Our target was a phage protein, and the site was a largely helical surface where aromatic side chains lay among charged ones, many of them acidic.

The target sequence was: MKTKNEIIKGLEDRLFLLRFTTVDEVDWDVKFGQISALEFCIDKHRKGCTLEQFKEHLDEYKLQGNYGDYIDGFVSVLERNIREMEGEIDGSE

The binder was an antibody Fv, which began as: VH: QVQLVQSGAEVKKPGSSVKVSCKASGGTSSTPAINWVRQAPGQGLEWMGGIVPIFDMANYAQKFQGRVTITADKSTSTAYMELSSLRSEDTAVYYCARREFRGRGSRELFEVWGQGTTVTVSS VL: QSVLTQPPSASGTPGQRVTISCSGSSSNTGDYIINWYQQLPGTAPKLLIYDDNNRPSGVPDRFSGSKSGTSASLAISGLQSEDEADYYCAALFAYDRRIVFGGGIKLTVL

Computed backbone of the complex, before any changes:
Amino acid sequence: MKTKNEIIKGLEDRLFLLRFTTVDEVDWDVKFGQISALEFCIDKHRKGCTLEQFKEHLDEYKLQGNYGDYIDGFVSVLERNIREMEGEIDGSE
Amino acid sequence: QVQLVQSGAEVKKPGSSVKVSCKASGGTSSTPAINWVRQAPGQGLEWMGGIVPIFDMANYAQKFQGRVTITADKSTSTAYMELSSLRSEDTAVYYCARREFRGRGSRELFEVWGQGTTVTVSS
Amino acid sequence: QSVLTQPPSASGTPGQRVTISCSGSSSNTGDYIINWYQQLPGTAPKLLIYDDNNRPSGVPDRFSGSKSGTSASLAISGLQSEDEADYYCAALFAYDRRIVFGGGIKLTVL
């Protein structure tokens, strides 16, 4: 299982890439949602947010019934963070 | 379509604070952000900050950092901008703007602006 | 700090094509998009172009946007008297989702 600092480092690396890498034909609303979620996850990890608290956040956002590219981008990052905390995937994917 | 209705005009003294509201009505609530933009008489547009209400995540222009607070109340679909330590150069029309998308599968982006709120700062 | 520079004014005659420019001063802030806004006197701004070159529904196809390097352009073909307005470019930065407006340009239709 990864440590909190290893998870944060992986999130920071992904955030750096999204902030500074220009890619063609990007869906900007998905990208903005992904960046927002990386910032959210980093902040929450630094504040000691538990796996169950992350799951509560995910459930809250999904239950609001809001859909669209921004929310899809945000939720995809939060779901990956949860799977990584559970040990199901490597954060370098 | 969603409409944004802002609170009414205000006259304020230097050193005081103003809090402008921006209420959304109609449409679907899939908007990623609400932004606050002001325009002084005869001047251009100036971004002050924005908020993503579902996540309660606010960001601010450096010029306004420390004087502006942007919040949202999801239960009433209302965003707020509070500007403190008012000066005469803060006299402006204050707009809220909301980036609104149709549901999943829609690639069309449109943006809705409130009618503006005039804030006059005078002694 | 990023700055968007626009000429203060431009003019054209009905039927002409005019191009309105917007120049950035820095590329170090990472990836960004350009939106364009039209503001008629006494009204709120209206989105004309988003994500560099896309038109919202209801905006005539005689409005088009482009971006190359640190420069962006709004083109208006078949100029009409109702196009007389102020026009703003705005950069939306991925890094911190901040927005930077250009100074605006007053378009006069002669």

Every structure and every effect on binding here was computed, and none was measured. Residues are numbered sequentially along each chain, without an antibody numbering scheme.

In the starting model, the second heavy-chain loop covered target Tyr61, Tyr70, Ile71 and Phe74, while the light chain met target Arg19, Phe20 and Trp28. Several basic antibody side chains paired with target acids. Each step made a few replacements in the best design so far, which we will call the parent sequence.

## Step 1: Heavy-chain 54, light-chain 29 and 95

Introducing heavy-chain Ile54 to Thr, with light-chain Thr29 to Asn and Tyr95 to Phe, decreased predicted affinity. Ile54 had rested against target Tyr61 and Gln64, but the smaller, more polar threonine kept only Gln64. Asn29 lost a faint contact with target Phe20, while Phe95 preserved the tyrosine's contacts. Lost packing was a plausible cause, and the parent sequence stayed.

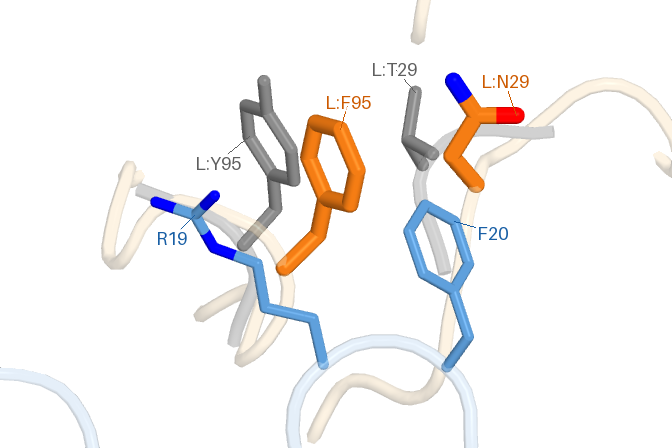
Light-chain Tyr95 to Phe and Thr29 to Asn are shown near target Arg19 and Phe20, with old side chains gray, new ones orange and target residues blue. These views use one predicted model apiece and draw its polar contacts as dashes; the discussion ignores those that don't recur across predictions.

## Step 2: Heavy-chain 107, light-chain 33

The predicted binding outcome for heavy-chain Arg107 to Tyr and light-chain Ile33 to Val, compared with the parent sequence, was a large loss. Ile33 had lain against target Trp28, whereas Arg107 had no stable partner. The variant could not be placed reliably, so we could only suspect that shortening the isoleucine, or removing a positive charge near an acidic site, was costly.

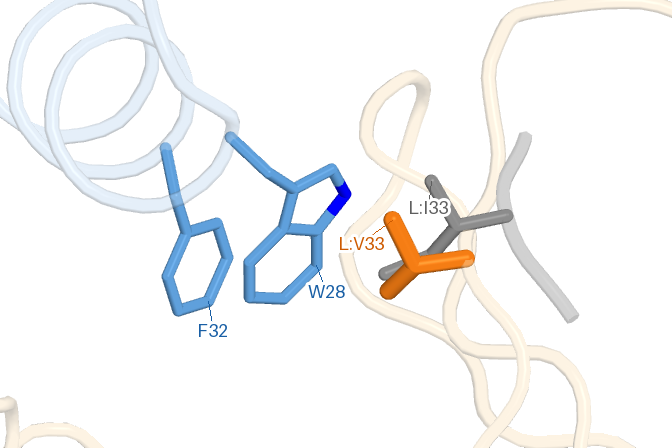
Light-chain Ile33 to Val is shown with target Trp28 and Phe32.

## Step 3: Heavy-chain 31 and 103

What heavy-chain Thr31 to Val and Gly103 to Gln produced was essentially unaltered predicted binding. Neither original residue had engaged the target consistently. Valine now made a hydrophobic contact with target Ile71, and glutamine grazed target Gly68 and Asp69. The added contact brought no evident benefit, and the pair was not kept.

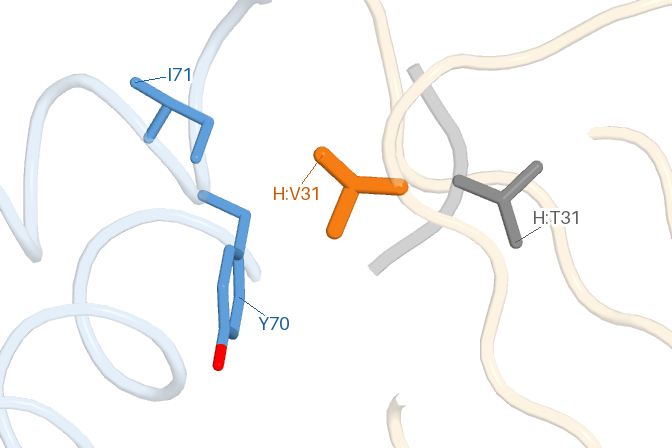
Heavy-chain Thr31 to Val appears beside target Tyr70 and Ile71.

## Step 4: Heavy-chain 52 and 55

The heavy-chain Val52 to Met and Phe55 to Leu changes seemed to do nothing much to predicted affinity. Methionine sat against target Tyr70 as valine had. Leucine retained target Tyr61, Tyr70 and Phe74 but gave up Ile71, and light-chain Asp51 came near the like-charged target Asp29. The aromatic patch apparently accepted a hydrophobic partner without a ring, but the parent sequence stood.

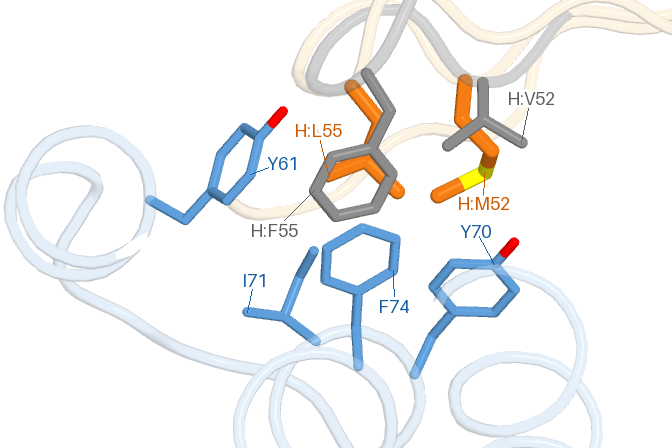
Heavy-chain Phe55 to Leu and Val52 to Met are drawn with target Tyr61, Tyr70, Ile71 and Phe74.

## Step 5: Light-chain 30 and 94

Next came light-chain Gly30 to Trp and Ala94 to Phe. Predicted affinity worsened sharply. Gly30 had skimmed target Arg19 and Phe20, and Ala94 had sat just within reach of target Trp28, Lys31, Phe32 and Ile35. No dependable complex emerged. Two large rings had replaced two tiny residues, so crowding was a reasonable guess.

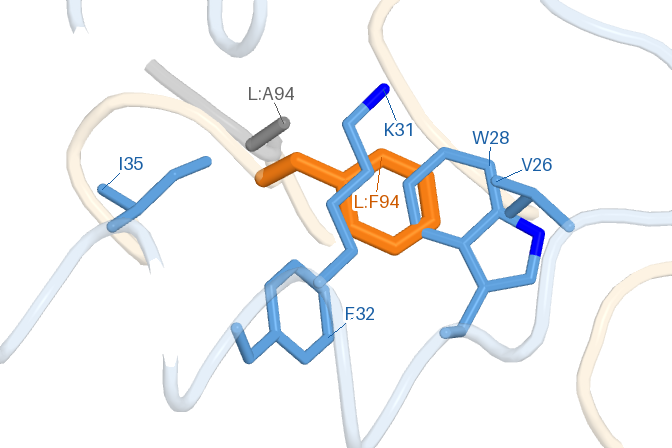
Light-chain Ala94 to Phe is overlaid on the parent's pose, among target Trp28, Lys31, Phe32 and Ile35.

## Step 6: Heavy-chain 109, light-chain 97

Introducing heavy-chain Leu109 to Val and light-chain Arg97 to Asn lowered computed affinity. Leu109 had only brushed target Asp29, but Arg97 had formed a salt bridge with target Glu39. The variant's placement was uncertain, although a neutral asparagine could not have supplied that charge pairing, which may explain the loss.

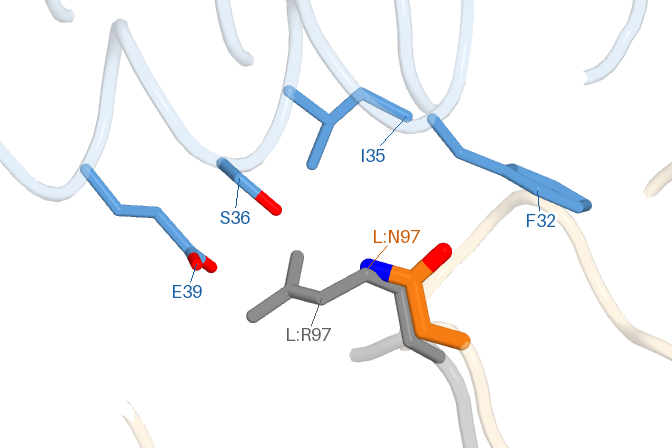
Light-chain Arg97 to Asn is shown with target Phe32, Ile35, Ser36 and Glu39.

## Step 7: Heavy-chain 29 and 55, light-chain 97

For heavy-chain Ser29 to Arg and Phe55 to Val, with light-chain Arg97 to Lys, the predicted outcome against the parent sequence was a gain. Lys97 kept the bridge to target Glu39 and also leaned on target Phe32, a suitable job for a charge on a flexible hydrocarbon stem. Val55 held target Phe74 and picked up Phe40, releasing Tyr61, Tyr70 and Ile71. Position 29 merely traded a glancing contact with target Asn66 for one with Gln64.

Elsewhere, light-chain Tyr95 reached target Leu15 but lost Phe20 and its backbone hydrogen bond with Arg19. No single replacement could take the credit, and all three entered the parent sequence.

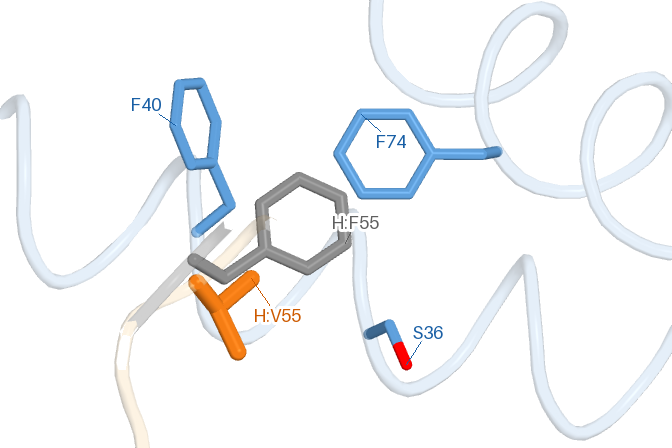
Heavy-chain Phe55 to Val is shown near target Ser36, Phe40 and Phe74, with the old binder overlaid on the new pose.

## Step 8: Heavy-chain 99, light-chain 97

What heavy-chain Arg99 to Lys and light-chain Lys97 to Pro produced was much weaker predicted binding. Arg99 had touched target Trp28 and paired with Asp29, while Lys97 had held target Phe32 and Glu39. The new contacts could not be trusted. Proline, which removes the charge and constrains the backbone, was the likelier culprit.

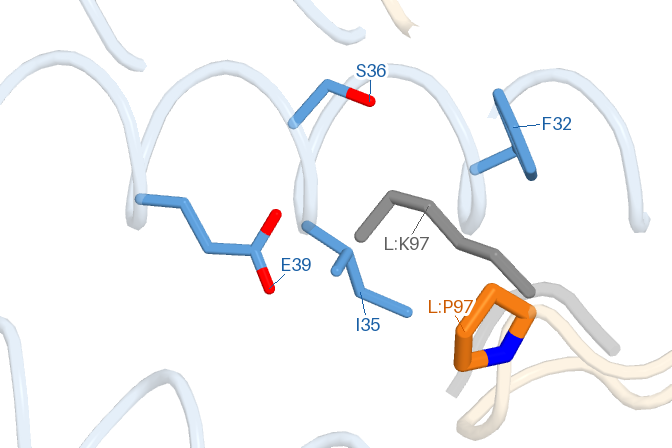
Light-chain Lys97 to Pro is superimposed on the parent's pose beside target Phe32 and Glu39.

## Step 9: Heavy-chain 52, light-chain 94

The heavy-chain Val52 to Ile and light-chain Ala94 to Phe changes seemed to hurt predicted binding badly. Val52 had lightly touched target Phe32, Ser36 and Tyr70, and Ala94 had nestled against target Trp28, Lys31 and Phe32. Both variants carrying Phe94 had now lacked a credible placement, suggesting too little room for a ring, although neither tested it alone.

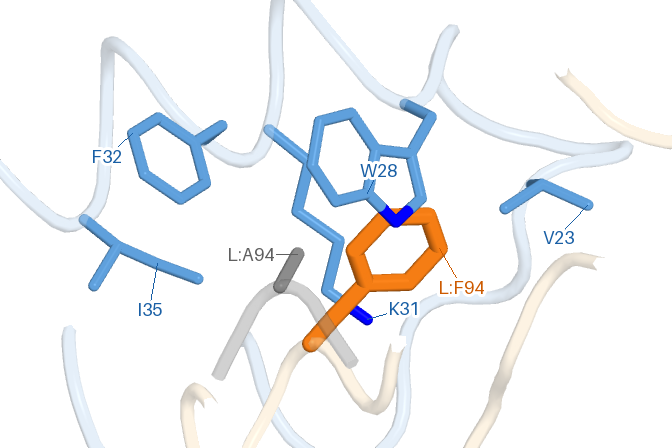
Light-chain Ala94 to Phe is laid onto the parent's pose with target Trp28, Lys31 and Phe32.

## Step 10: Heavy-chain 102, light-chain 93

Then came heavy-chain Arg102 to Lys and light-chain Phe93 to Tyr. Predicted affinity improved. Arg102 had found no lasting partner, but lysine bridged target Asp27 and Asp29, packed against Asp29, and made hydrogen bonds involving backbone with Asp29 and Asp69. Tyr93 lost a slight contact with target Trp28, and heavy-chain Arg107 lost a bridge to target Asp69.

Lysine's compact charged tip may have fitted this acidic cluster better than arginine's broad one. Both replacements were carried forward.

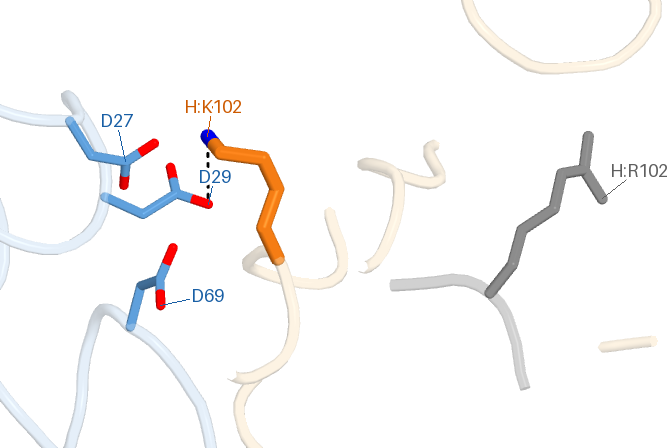
Heavy-chain Arg102 to Lys is shown with target Asp27, Asp29 and Asp69, the old binder overlaid on the new pose.

## Step 11: Light-chain 32 and 92

Introducing light-chain Tyr32 to Thr and Leu92 to Ile greatly decreased predicted affinity. Both withdrew from target Trp28: position 32 lost its marginal contact, and the packing at 92 dwindled to a graze. Heavy-chain Pro32 replaced Thr31 against target Tyr70, heavy-chain Phe101 lost target Phe32, and heavy-chain Lys102 lost its bridge to target Asp27. Side-chain shape around the tryptophan thus appeared to matter to both chains.

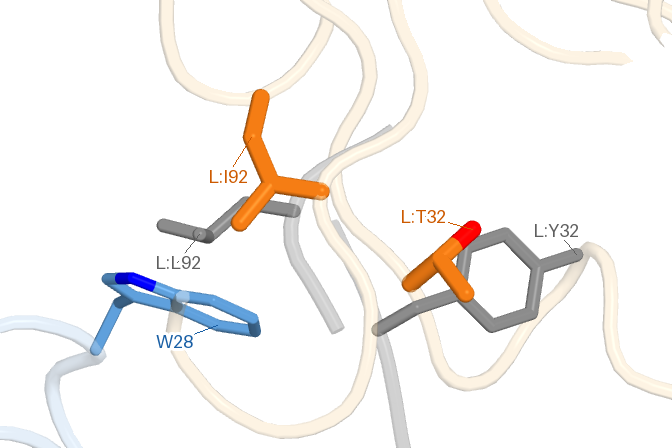
Light-chain Leu92 to Ile and Tyr32 to Thr are drawn with target Trp28.

## Step 12: Heavy-chain 52 and 99

The computed binding outcome for heavy-chain Val52 to Phe and Arg99 to Lys, relative to the parent sequence, was a loss. Lysine preserved the salt bridge to target Asp29, while position 52 switched from target Tyr70 to Phe32. The ring may have been too bulky for valine's place, though a cost from the lysine could not be excluded.

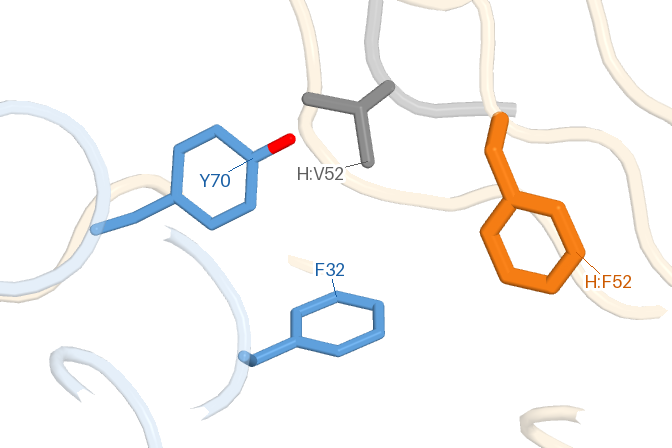
Heavy-chain Val52 to Phe appears with target Phe32 and Tyr70.

## Step 13: Heavy-chain 99 and 101

What heavy-chain Arg99 to Leu and Phe101 to Asn produced was far weaker modelled binding. Arg99 had paired with target Asp29, and Phe101 had spanned target Asp29, Phe32 and Tyr70. No reliable arrangement was found. Removing a charge and a broad hydrophobic surface together probably deprived the third heavy-chain loop of much of its hold.

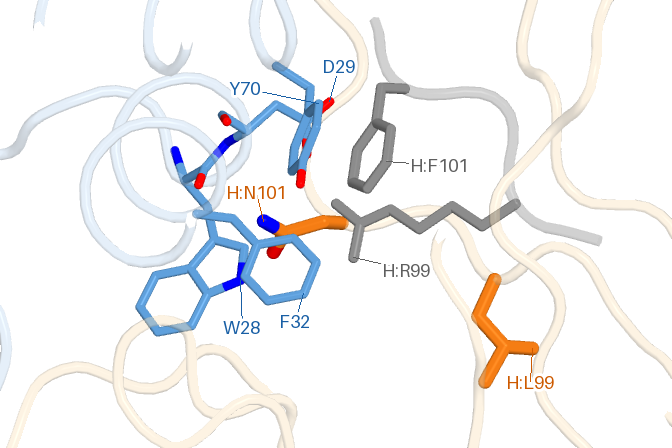
Heavy-chain Phe101 to Asn and Arg99 to Leu are overlaid on the parent's pose with target Trp28, Asp29, Phe32 and Tyr70.

## Step 14: Light-chain 51 and 95

The light-chain Asp51 to Ile and Tyr95 to Ile changes seemed to hurt predicted affinity severely. Asp51 had sat near target Asp27, and Tyr95 had rested on target Arg19. Any relief of charge repulsion was perhaps outweighed by losing the tyrosine's flat face, but without a trustworthy complex the cause stayed open.

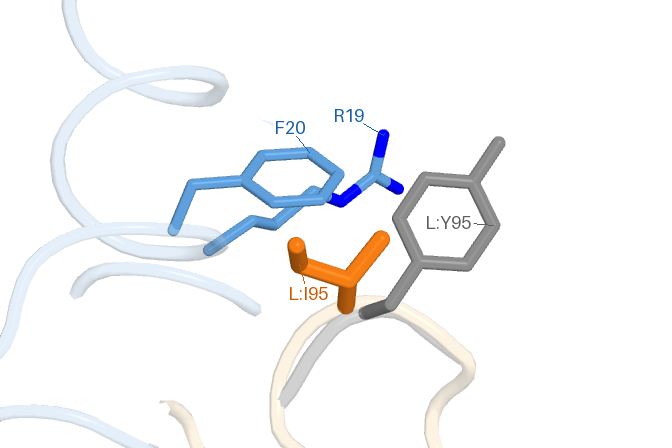
Light-chain Tyr95 to Ile is laid onto the parent's pose near target Arg19 and Phe20.

## Step 15: Heavy-chain 102, light-chain 33

This step brought heavy-chain Lys102 to Arg and light-chain Ile33 to Trp. Predicted affinity worsened greatly. Arginine kept only a backbone hydrogen bond with target Asp29, losing both salt bridges. Trp33, despite its size, made less contact with target Trp28 than isoleucine had, and heavy-chain Thr31 left target Tyr70. Again, positive charge alone appeared insufficient at 102.

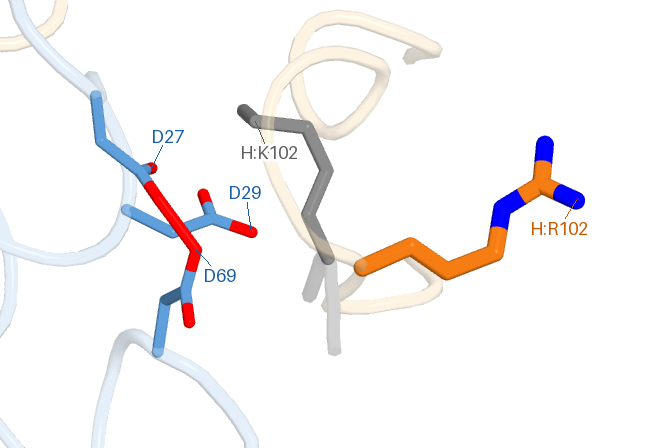
Heavy-chain Lys102 to Arg is shown with target Asp27, Asp29 and Asp69.

## Step 16: Heavy-chain 30, light-chain 28 and 92

Introducing heavy-chain Ser30 to Pro, with light-chain Asn28 to Asp and Leu92 to Gly, sharply decreased predicted affinity. Serine had skimmed target Asn66 and Tyr67, whereas proline settled against Gln64 and Tyr67. However, Asp28 lost a faint contact with target Phe20, and Gly92 scarcely reached target Trp28.

The antibody shifted, bringing heavy-chain Ile54 onto target Tyr67 and heavy-chain Arg107 onto target Trp28. Heavy-chain Arg99 and Phe101 lost their hold on target Asp29, as did heavy-chain Thr31 on target Tyr70. As in step 11, losing Leu92 was a plausible contributor.

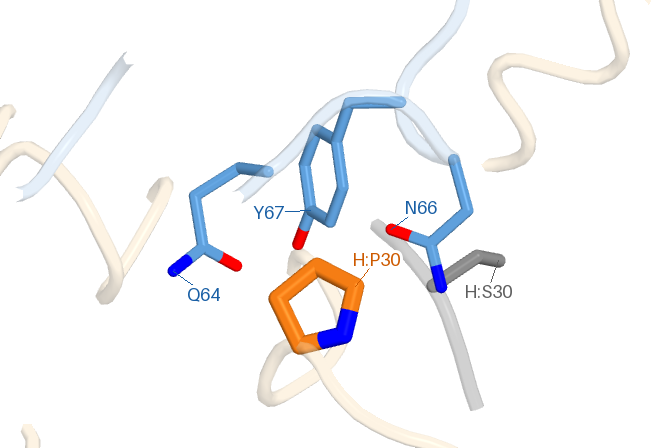
Heavy-chain Ser30 to Pro is shown with target Gln64, Asn66 and Tyr67, the old binder overlaid on the new pose.

## Step 17: Heavy-chain 103, light-chain 94 and 97

For heavy-chain Gly103 to Gln, with light-chain Ala94 to Gly and Lys97 to Ala, the predicted outcome against the parent sequence was a loss. Position 103 remained peripheral, Gly94 lost target Trp28, and Ala97 gave up target Phe32 and Glu39.

As the antibody moved, light-chain Asp31 gained target Thr22 and Trp28, and light-chain Ile33 gained target Phe32. Heavy-chain Phe101 left target Asp29 and Phe32, and heavy-chain Thr31 left target Tyr70. Since Gln103 had been tolerated in step 3, the light-chain trimming seemed more likely responsible.

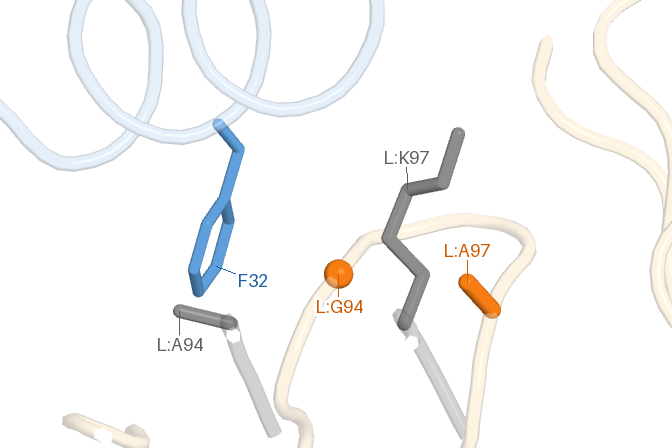
Light-chain Ala94 to Gly and Lys97 to Ala appear with target Phe32, the old binder overlaid on the new pose.

## Step 18: Heavy-chain 103 and 109

What heavy-chain Gly103 to Gln and Leu109 to Arg produced was tighter predicted binding. Leu109 had lacked a steady partner, but arginine bridged to target Asp29, while heavy-chain Arg99 lost its own bridge there. Gln103, like glycine, only brushed target Gly68 and Asp69, now also grazing Tyr67. Heavy-chain Ile54 and Arg104 gained packing against target Ile71 and Tyr67, respectively.

The benefit may have come from a better-placed charge or from that extra packing. Both replacements were kept.

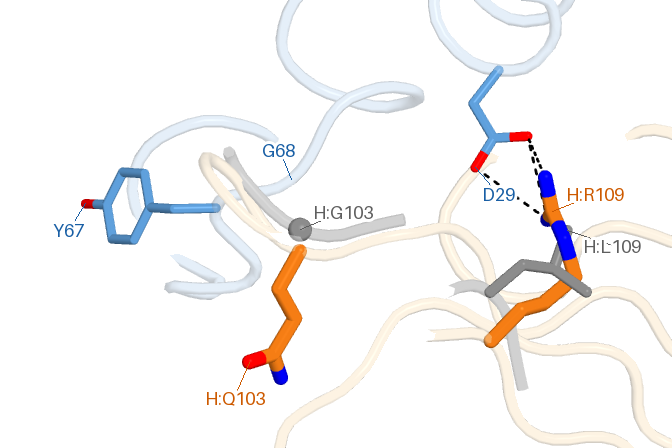
Heavy-chain Gly103 to Gln and Leu109 to Arg are drawn with target Asp29, Tyr67 and Gly68.

## What the predictions favored

That step gave the best design, predicted to bind far better than the start. It carried heavy-chain Ser29 to Arg, Phe55 to Val, Arg102 to Lys, Gly103 to Gln and Leu109 to Arg, with light-chain Phe93 to Tyr and Arg97 to Lys.

Its sequence was: VH: QVQLVQSGAEVKKPGSSVKVSCKASGGTRSTPAINWVRQAPGQGLEWMGGIVPIVDMANYAQKFQGRVTITADKSTSTAYMELSSLRSEDTAVYYCARREFKQRGSRERFEVWGQGTTVTVSS VL: QSVLTQPPSASGTPGQRVTISCSGSSSNTGDYIINWYQQLPGTAPKLLIYDDNNRPSGVPDRFSGSKSGTSASLAISGLQSEDEADYYCAALYAYDKRIVFGGGIKLTVL

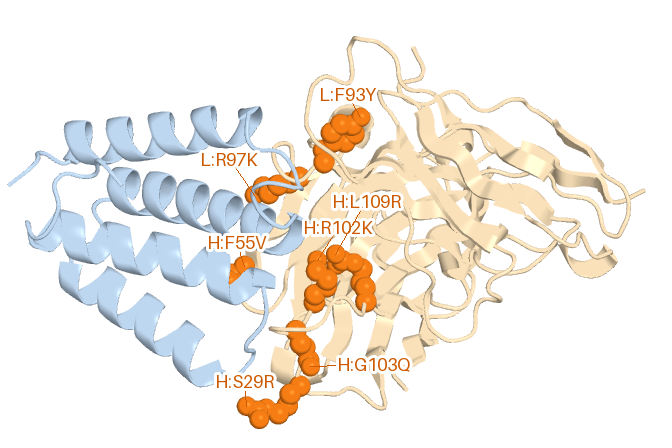
The final complex is shown with the target pale blue, the binder pale orange and side chains that differ from the start as orange spheres.

Because replacements always came in groups, the preferences at single positions remained inferences. First, the predictions favored well-placed positive charges facing the target's acids. These were heavy-chain Lys102 at target Asp27 and Asp29, heavy-chain Arg109 at Asp29, heavy-chain Arg104 at Asp72, and light-chain Lys97 at Glu39.

Second, they favored closely fitted hydrophobic packing. Light-chain Ile33, Leu92 and the small Ala94 surrounded target Trp28, joined by heavy-chain Arg99. The ring of heavy-chain Phe101 spanned target Phe32 and Tyr70, and that of light-chain Tyr95 met target Arg19. Modest nonpolar side chains at heavy-chain 52, 54, 55 and 57 covered the patch around target Phe40, Tyr61, Tyr70, Ile71 and Phe74.

Finally, they disfavored designs with large rings at light-chain 33 or 94 or heavy-chain 52, and those that gave up light-chain Leu92, heavy-chain Phe101 or Lys102, or the charge at light-chain 97. Even look-alike side chains were not reliably interchangeable, so the predictions favored matching this surface in shape as well as charge.